Substitutions in a nanobody against CapF

The target is the bacterial capsular polysaccharide assembling protein CapF C-terminal domain-containing protein.

Target sequence: MLEIFELADTGDARGSSFGPPPDFFAERFPLGDLHLTTVLPGAVRGNHFHLERHELLTVLSTGPWSLHWDEGEGTAVHTRAFGPGAVLIRVPLRASHAVRNDGTTPLQVIGMTDGPFDPARPDAYPRDVV

Starting nanobody, numbered sequentially: QVQLQESGGGLVQAGGSLRLSCAASGRTSNIDVMGWFRKAPGKEREFVAAIMASSGYLYYADSVKGRFAFSRDNAKNTVYLQMNSLKPEDTAVYYCVALLEPGYGSGKRGTYDYWGQGTQVTVSS

Computed backbone of the complex, before any changes:
Amino acid sequence: MLEIFELADTGDARGSSFGPPPDFFAERFPLGDLHLTTVLPGAVRGNHFHLERHELLTVLSTGPWSLHWDEGEGTAVHTRAFGPGAVLIRVPLRASHAVRNDGTTPLQVIGMTDGPFDPARPDAYPRDVV
Amino acid sequence: QVQLQESGGGLVQAGGSLRLSCAASGRTSNIDVMGWFRKAPGKEREFVAAIMASSGYLYYADSVKGRFAFSRDNAKNTVYLQMNSLKPEDTAVYYCVALLEPGYGSGKRGTYDYWGQGTQVTVSS
């Protein structure tokens, strides 16, 4: 099941600072790829799932946004709204997911997967959840 | 939608060279990856080479690395596979392939959205 971790802001006058819960990485995540993406106001990023690569998403936003996901083909679509802050998301295999920027400022998404893109067997499949 | 048309196949002696071409038409701005696969009799289709459209990163199967060179001519919407030092093991039908950005593709599992009709390459010893 997709897991959502709203991160505490431990920053100060110099700005925000966010990190994962203390034991978040007790379960190892071998980093195979990393992507950084900006999502402009009103835009949607994602609407895809993986069959072989687990994904960690970090969303950093200064405004409202929403996460949309399922747990596999034919399963219910979930929606959850968020305000400003940072959120860390564990995306299981087969779960389609999307981030929508519902605000007026850009937001940033850092996506990490536990394996590189494989051109012999592409592993990103479309399924709309928003 | 994207249409792919291969050309440049043929019969060549071992050690020779061929250049394959694949012209893409239609909505090519949504292509994420272009590449080449090949199918030899009695074998499954295998990956040969690919290019990521956004970054220009090139990928090669180990069996062709150093012998094959992938290139792109954006003005002609065409990709090329220069095949040098050809071996009888390179004998196959070569397919041009295209993978669209997520949200535009067909949803086929573990494969590319568009495939050309293929061009035969035969390497005689």

All structures and outcomes here are model predictions, and none was measured.

The first step is Y59F, in CDR2 of the starting nanobody, whose placement on the target is too uncertain to assign contacts. Is the variant predicted to bind more strongly? Yes, and it becomes the reference, the design that later steps build on and are compared with. F59 rests against target F117 and P119, a nonpolar patch that plausibly suits an aromatic ring.

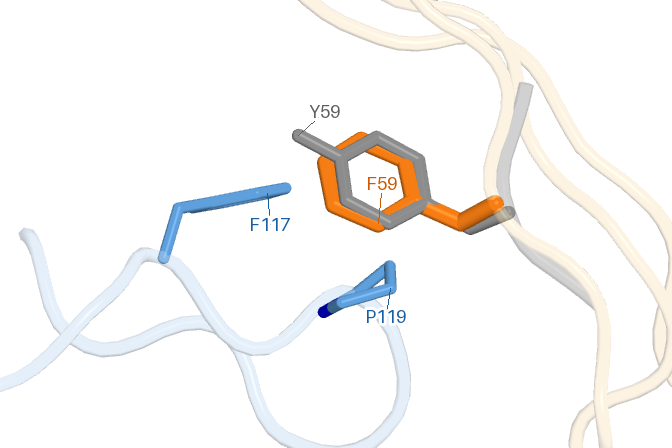
Y59F beside target F117 and P119, with the old side chain gray, the new one orange and target residues blue. Only one of the repeated predictions is pictured each time, with dashes for its possible hydrogen bonds; the text counts only contacts that most of the models share.

In the reference, D32 in CDR1 and Y104 in CDR3 have no consistent contacts, while G103 grazes target N47 and P126. Judge D32Y/G103Y/Y104L: does predicted binding drop? No, it climbs, and this becomes the reference. Y32 meets target H35 and F117, Y103 lies against H48 and forms a backbone hydrogen bond with G46, and L104 brushes R45. Binder P102 leaves H48. The added rings probably bury more surface, though no single substitution can be credited.

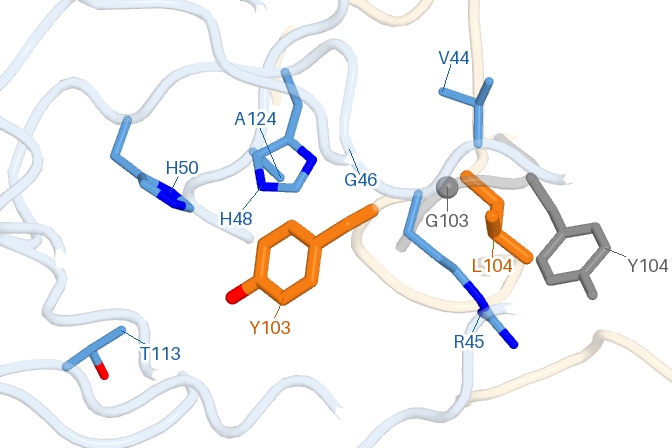
G103Y and Y104L near target R45, G46 and H48, with the old binder overlaid on the new pose.

Binder V33 sits against target F117, E101 hydrogen-bonds to H35, and T111 skims P122. What does V33I/E101P/T111G do to predicted binding? It weakens it greatly, leaving no reliable pose. Proline cannot make glutamate's side-chain bond, and isoleucine may crowd F117, but these effects cannot be separated.

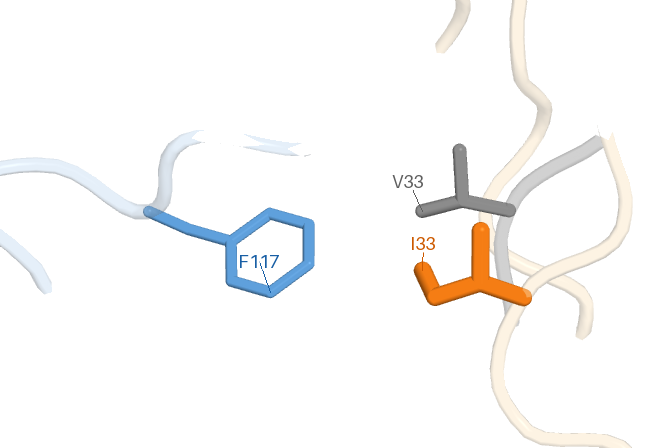
V33I beside target F117.

M52 in CDR2 has no lasting contact with the target. True or false: M52R would cost the binder some predicted binding. True, a great deal is lost. Yet R52 forms a salt bridge with target D33, and binder E101 gains another with R45. These favorable-looking charge pairs do not explain the loss.

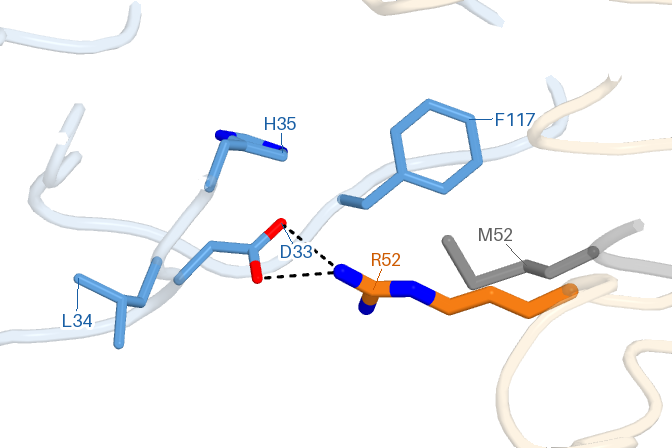
M52R near target D33, L34, H35 and F117.

G110 in CDR3 lightly touches target P122, A124 and Y125. Does G110I improve predicted binding? No, it makes it much worse, although I110 packs against Y125. A side chain that branches next to the backbone may restrict the loop in an unhelpful way.

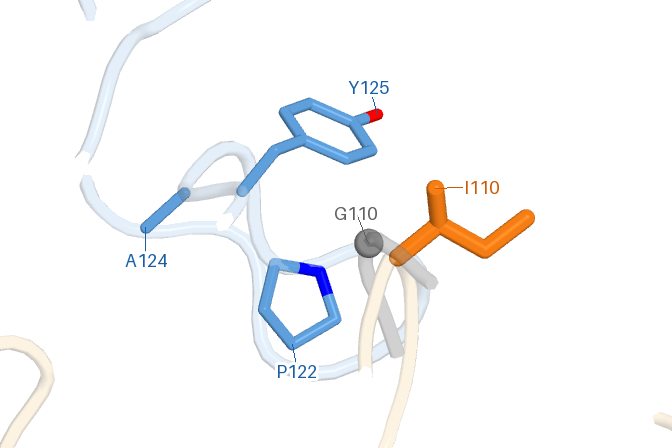
G110I beside target P122, A124 and Y125.

Within CDR3, E101 bonds to target H35, Y103 engages G46 and H48, and P102 and K108 graze A124 and P126, respectively. Is E101D/P102L/Y103G/K108E predicted to bind more strongly than the reference? No, it is weaker. D101 only brushes target H35 and R45, L102 and G103 just reach G46, and E108 has no regular partner. Losing the ring and the hydrogen bonds together is a likely cause.

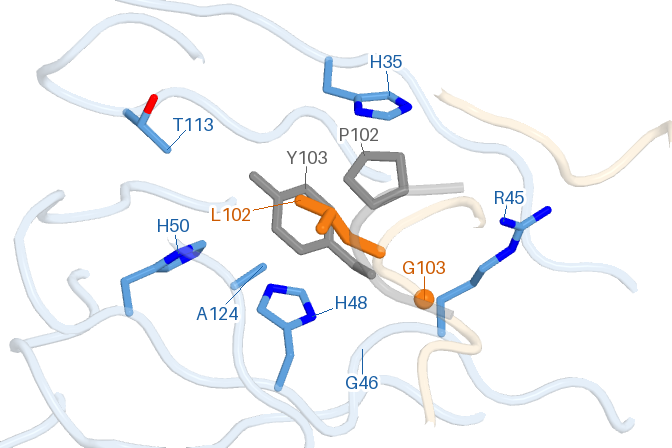
Y103G and P102L near target H35, R45, G46 and H48.

Binder A50 skims target P119, L99 nestles against F117 and P122, Y103 holds G46 and H48, and L104 brushes R45. Judge A50T/L99F/Y103F/L104D: does predicted binding drop? Yes, steeply, and no dependable pose remains. Phenylalanine may overfill the space at 99, or the loop may tolerate a charge at 104 poorly, but neither is tested alone.

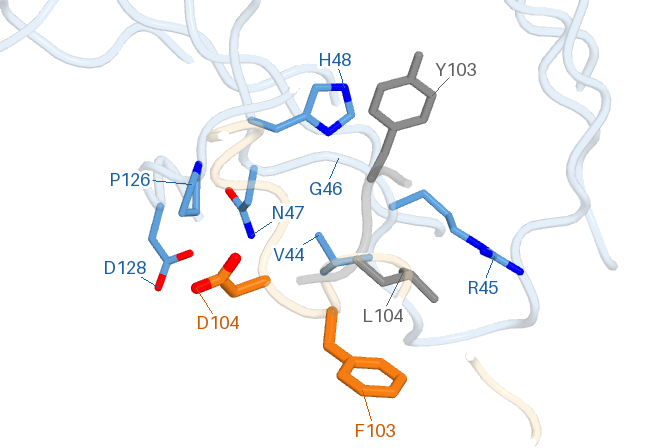
Y103F and L104D near target R45, G46 and H48, with the variant overlaid on the earlier pose.

Binder Y32 and F59 share target F117 and also reach H35 and P119, respectively. Y103 lies against H48, and G110 grazes P122, A124 and Y125. What does Y32F/F59L/Y103W/G110N do to predicted binding? It weakens it sharply, and the placement becomes uncertain. Altering three contacting rings along with a loop glycine may disturb the fit in several places.

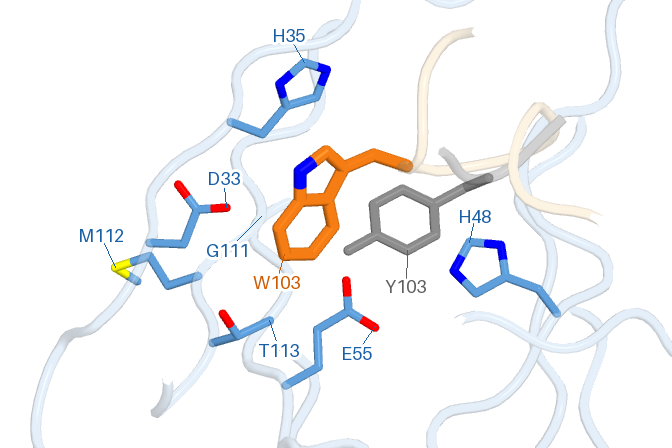
Y103W near target H35, H48 and E55.

G107 in CDR3 makes only glancing contact with target P126. True or false: G107L would cost some predicted binding. False; binding is retained at about the same level, and the reference stays. L107 touches P126 just as lightly, suggesting that the added side chain finds little to grip.

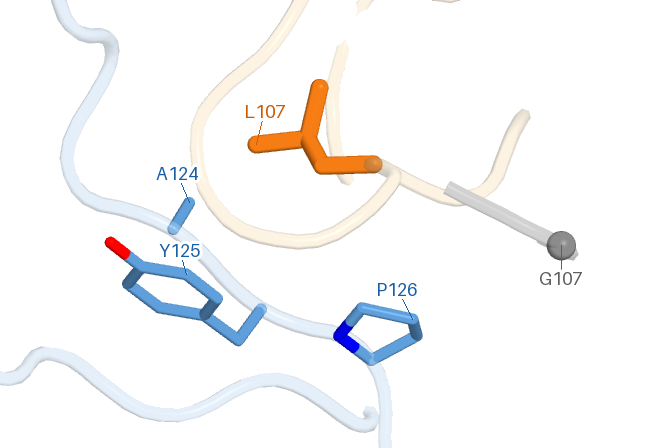
G107L near target A124, Y125 and P126, with the old binder overlaid on the new pose.

The next step returns to G110, with its light contacts to target P122, A124 and Y125. Does G110F improve predicted binding? No, it is roughly neutral and is not kept. The pose shifts, and F110 meets target L51, E52, R121 and D123 while forming a backbone hydrogen bond to Y125. Binder P102 gains packing with H48 and A124, and R109 with L51, but Y32 loses H35. The gains may just offset the rearrangement, and bulk alone evidently cannot explain the isoleucine result.

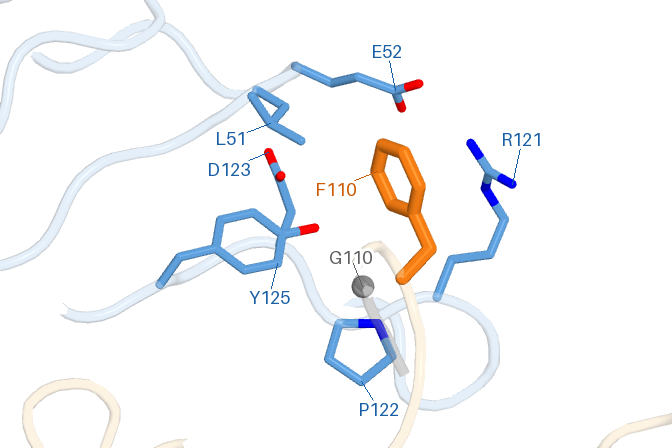
G110F near target L51, E52, R121, D123 and Y125, with the old binder overlaid on the new pose.

In the reference, M52 has no regular partner, F59 covers target F117 and P119, and S106 and K108 graze P126. Is M52R/F59Y/S106P/K108A predicted to be a stronger binder? Yes, far stronger, and it becomes the reference. R52 pairs with target D33, Y59 keeps both contacts, P106 packs against P126, and A108 brushes A124. Binder P102 and Y103 gain backbone hydrogen bonds to H48 and R45, respectively, and L104 reaches T37, while Y32 loses H35.

Proline may steady CDR3 in a shape that fits, though its effect is not isolated. Since M52R alone hurt the prediction and Y59F earlier helped, the best residue at these positions appears to depend on the rest of the binder.

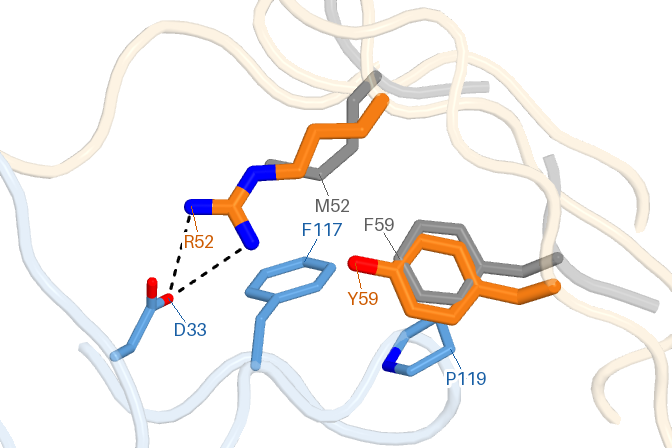
F59Y and M52R beside target D33, F117 and P119.

Binder Y59 now covers target F117 and P119, Y103 lies against H35 with a backbone bond to R45, and P106 meets P126. Judge Y59L/Y103S/P106M: does predicted binding drop? Yes, heavily, with no trustworthy pose left. Removing two aromatic rings and a rigid proline probably sacrifices both packing and loop shape.

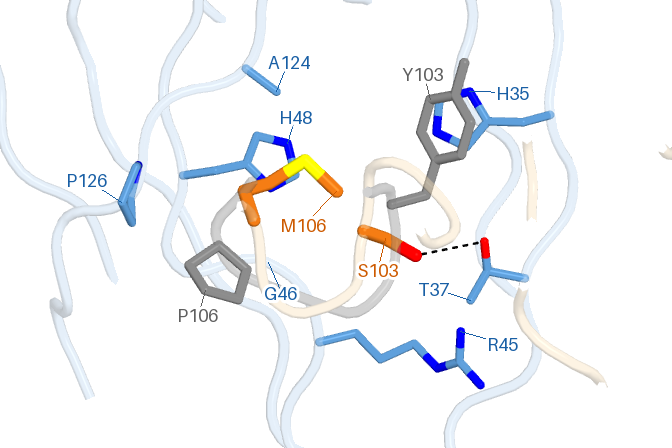
Y103S and P106M near target H35, R45 and P126.

N30 in CDR1 makes no consistent contact with the target. What does N30S do to predicted binding? It weakens it greatly. S30 has no steady partner either, yet binder P102 and Y103 lose their backbone bonds to target H48 and R45, and P106 leaves P126. N30 may support the loops indirectly, but its contacts offer no explanation.

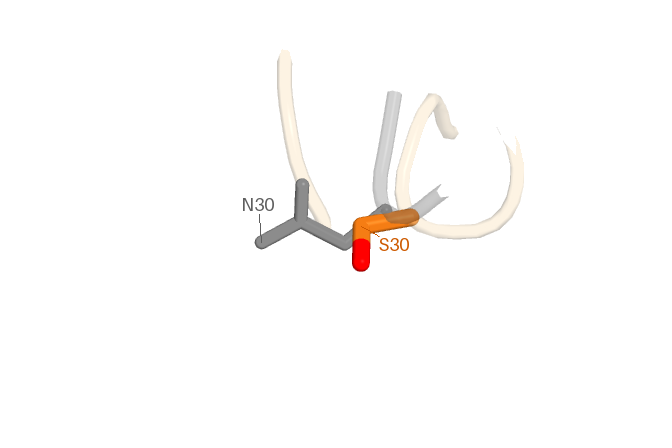
N30S, with no target residue close enough to be drawn.

E101, which earlier bonded to target H35, has no stable contact in this reference. True or false: E101D would cost some predicted binding. False; it gains binding and becomes the reference. D101 also lacks a stable contact, so the cause is unclear. The shorter acid may suit the present loop better, although it was also part of a weaker combination on an earlier reference.

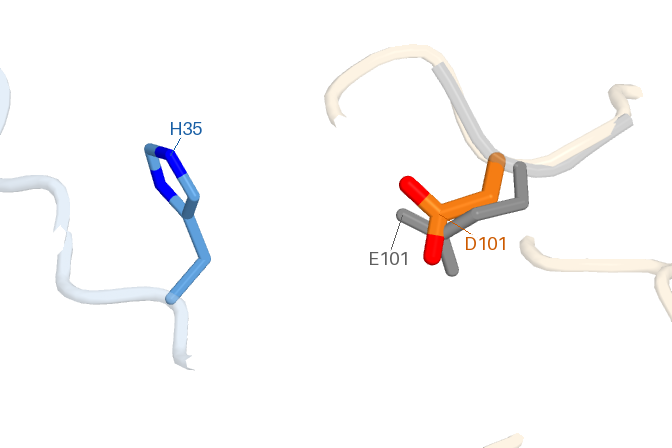
E101D near target H35.

Binder Y103 sets its ring against target H35 and forms a backbone hydrogen bond to R45. Does Y103A improve predicted binding? No, it makes it much worse. A103 touches target R45 and bonds to the G46 backbone, while binder L104 loses T37 and G46, and G105 loses its bond to H48. New contacts from binder R52 to the L34 backbone, D101 to R45 and R109 to Y125 do not compensate. The tyrosine probably both fills space and keeps its neighbors aligned.

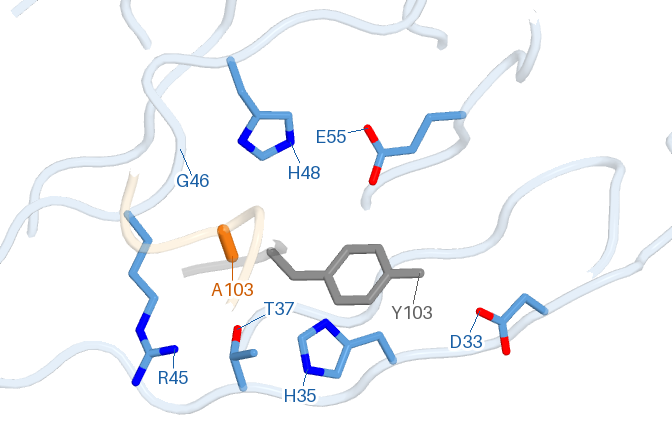
Y103A near target H35, T37, R45, G46 and H48.

The best design overall carries D32Y/M52R/E101D/G103Y/Y104L/S106P/K108A, with position 59 back to tyrosine. It has a confident modelled interface and is predicted to bind far better than the start.

Final nanobody: QVQLQESGGGLVQAGGSLRLSCAASGRTSNIYVMGWFRKAPGKEREFVAAIRASSGYLYYADSVKGRFAFSRDNAKNTVYLQMNSLKPEDTAVYYCVALLDPYLGPGARGTYDYWGQGTQVTVSS

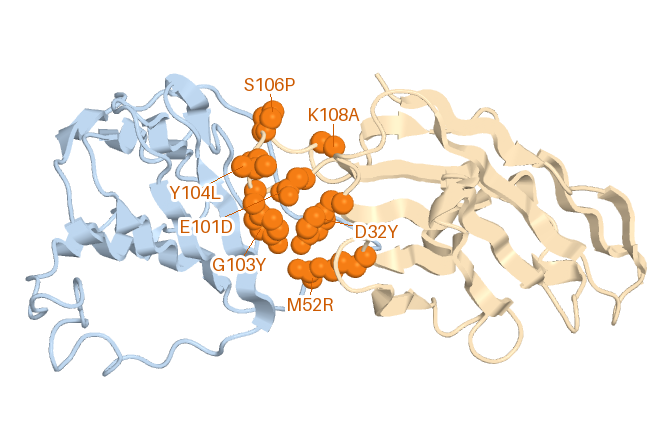
The final complex, with the target pale blue, the binder pale orange and side chains that differ from the start as orange spheres.

The predictions favor aromatic and nonpolar cover for target F117, P119, A120 and P122. Binder Y32, V33, Y59, L99 and Y112 supply it, along with framework F37 and F47. Position 59 accommodates phenylalanine or tyrosine, while leucine appears only in combinations that fare badly.

They also favor a CDR3 whose backbone, at positions 102 to 105, bonds to target R45, G46 and H48, and at R109 and G110 to A124. Its side chains include tyrosine at 103 against H35, leucine at 104 against T37 and R45, and proline at 106 against P126. Aspartate is preferred at 101 in this setting, and R52 pairs with target D33 but is favored only alongside its accompanying substitutions.

The predictions argue against shrinking binder Y103, placing isoleucine at 110, or changing N30 to serine. Extra bulk at 107 or 110 brings no predicted gain, and a new salt bridge is not in itself a sign of a better design.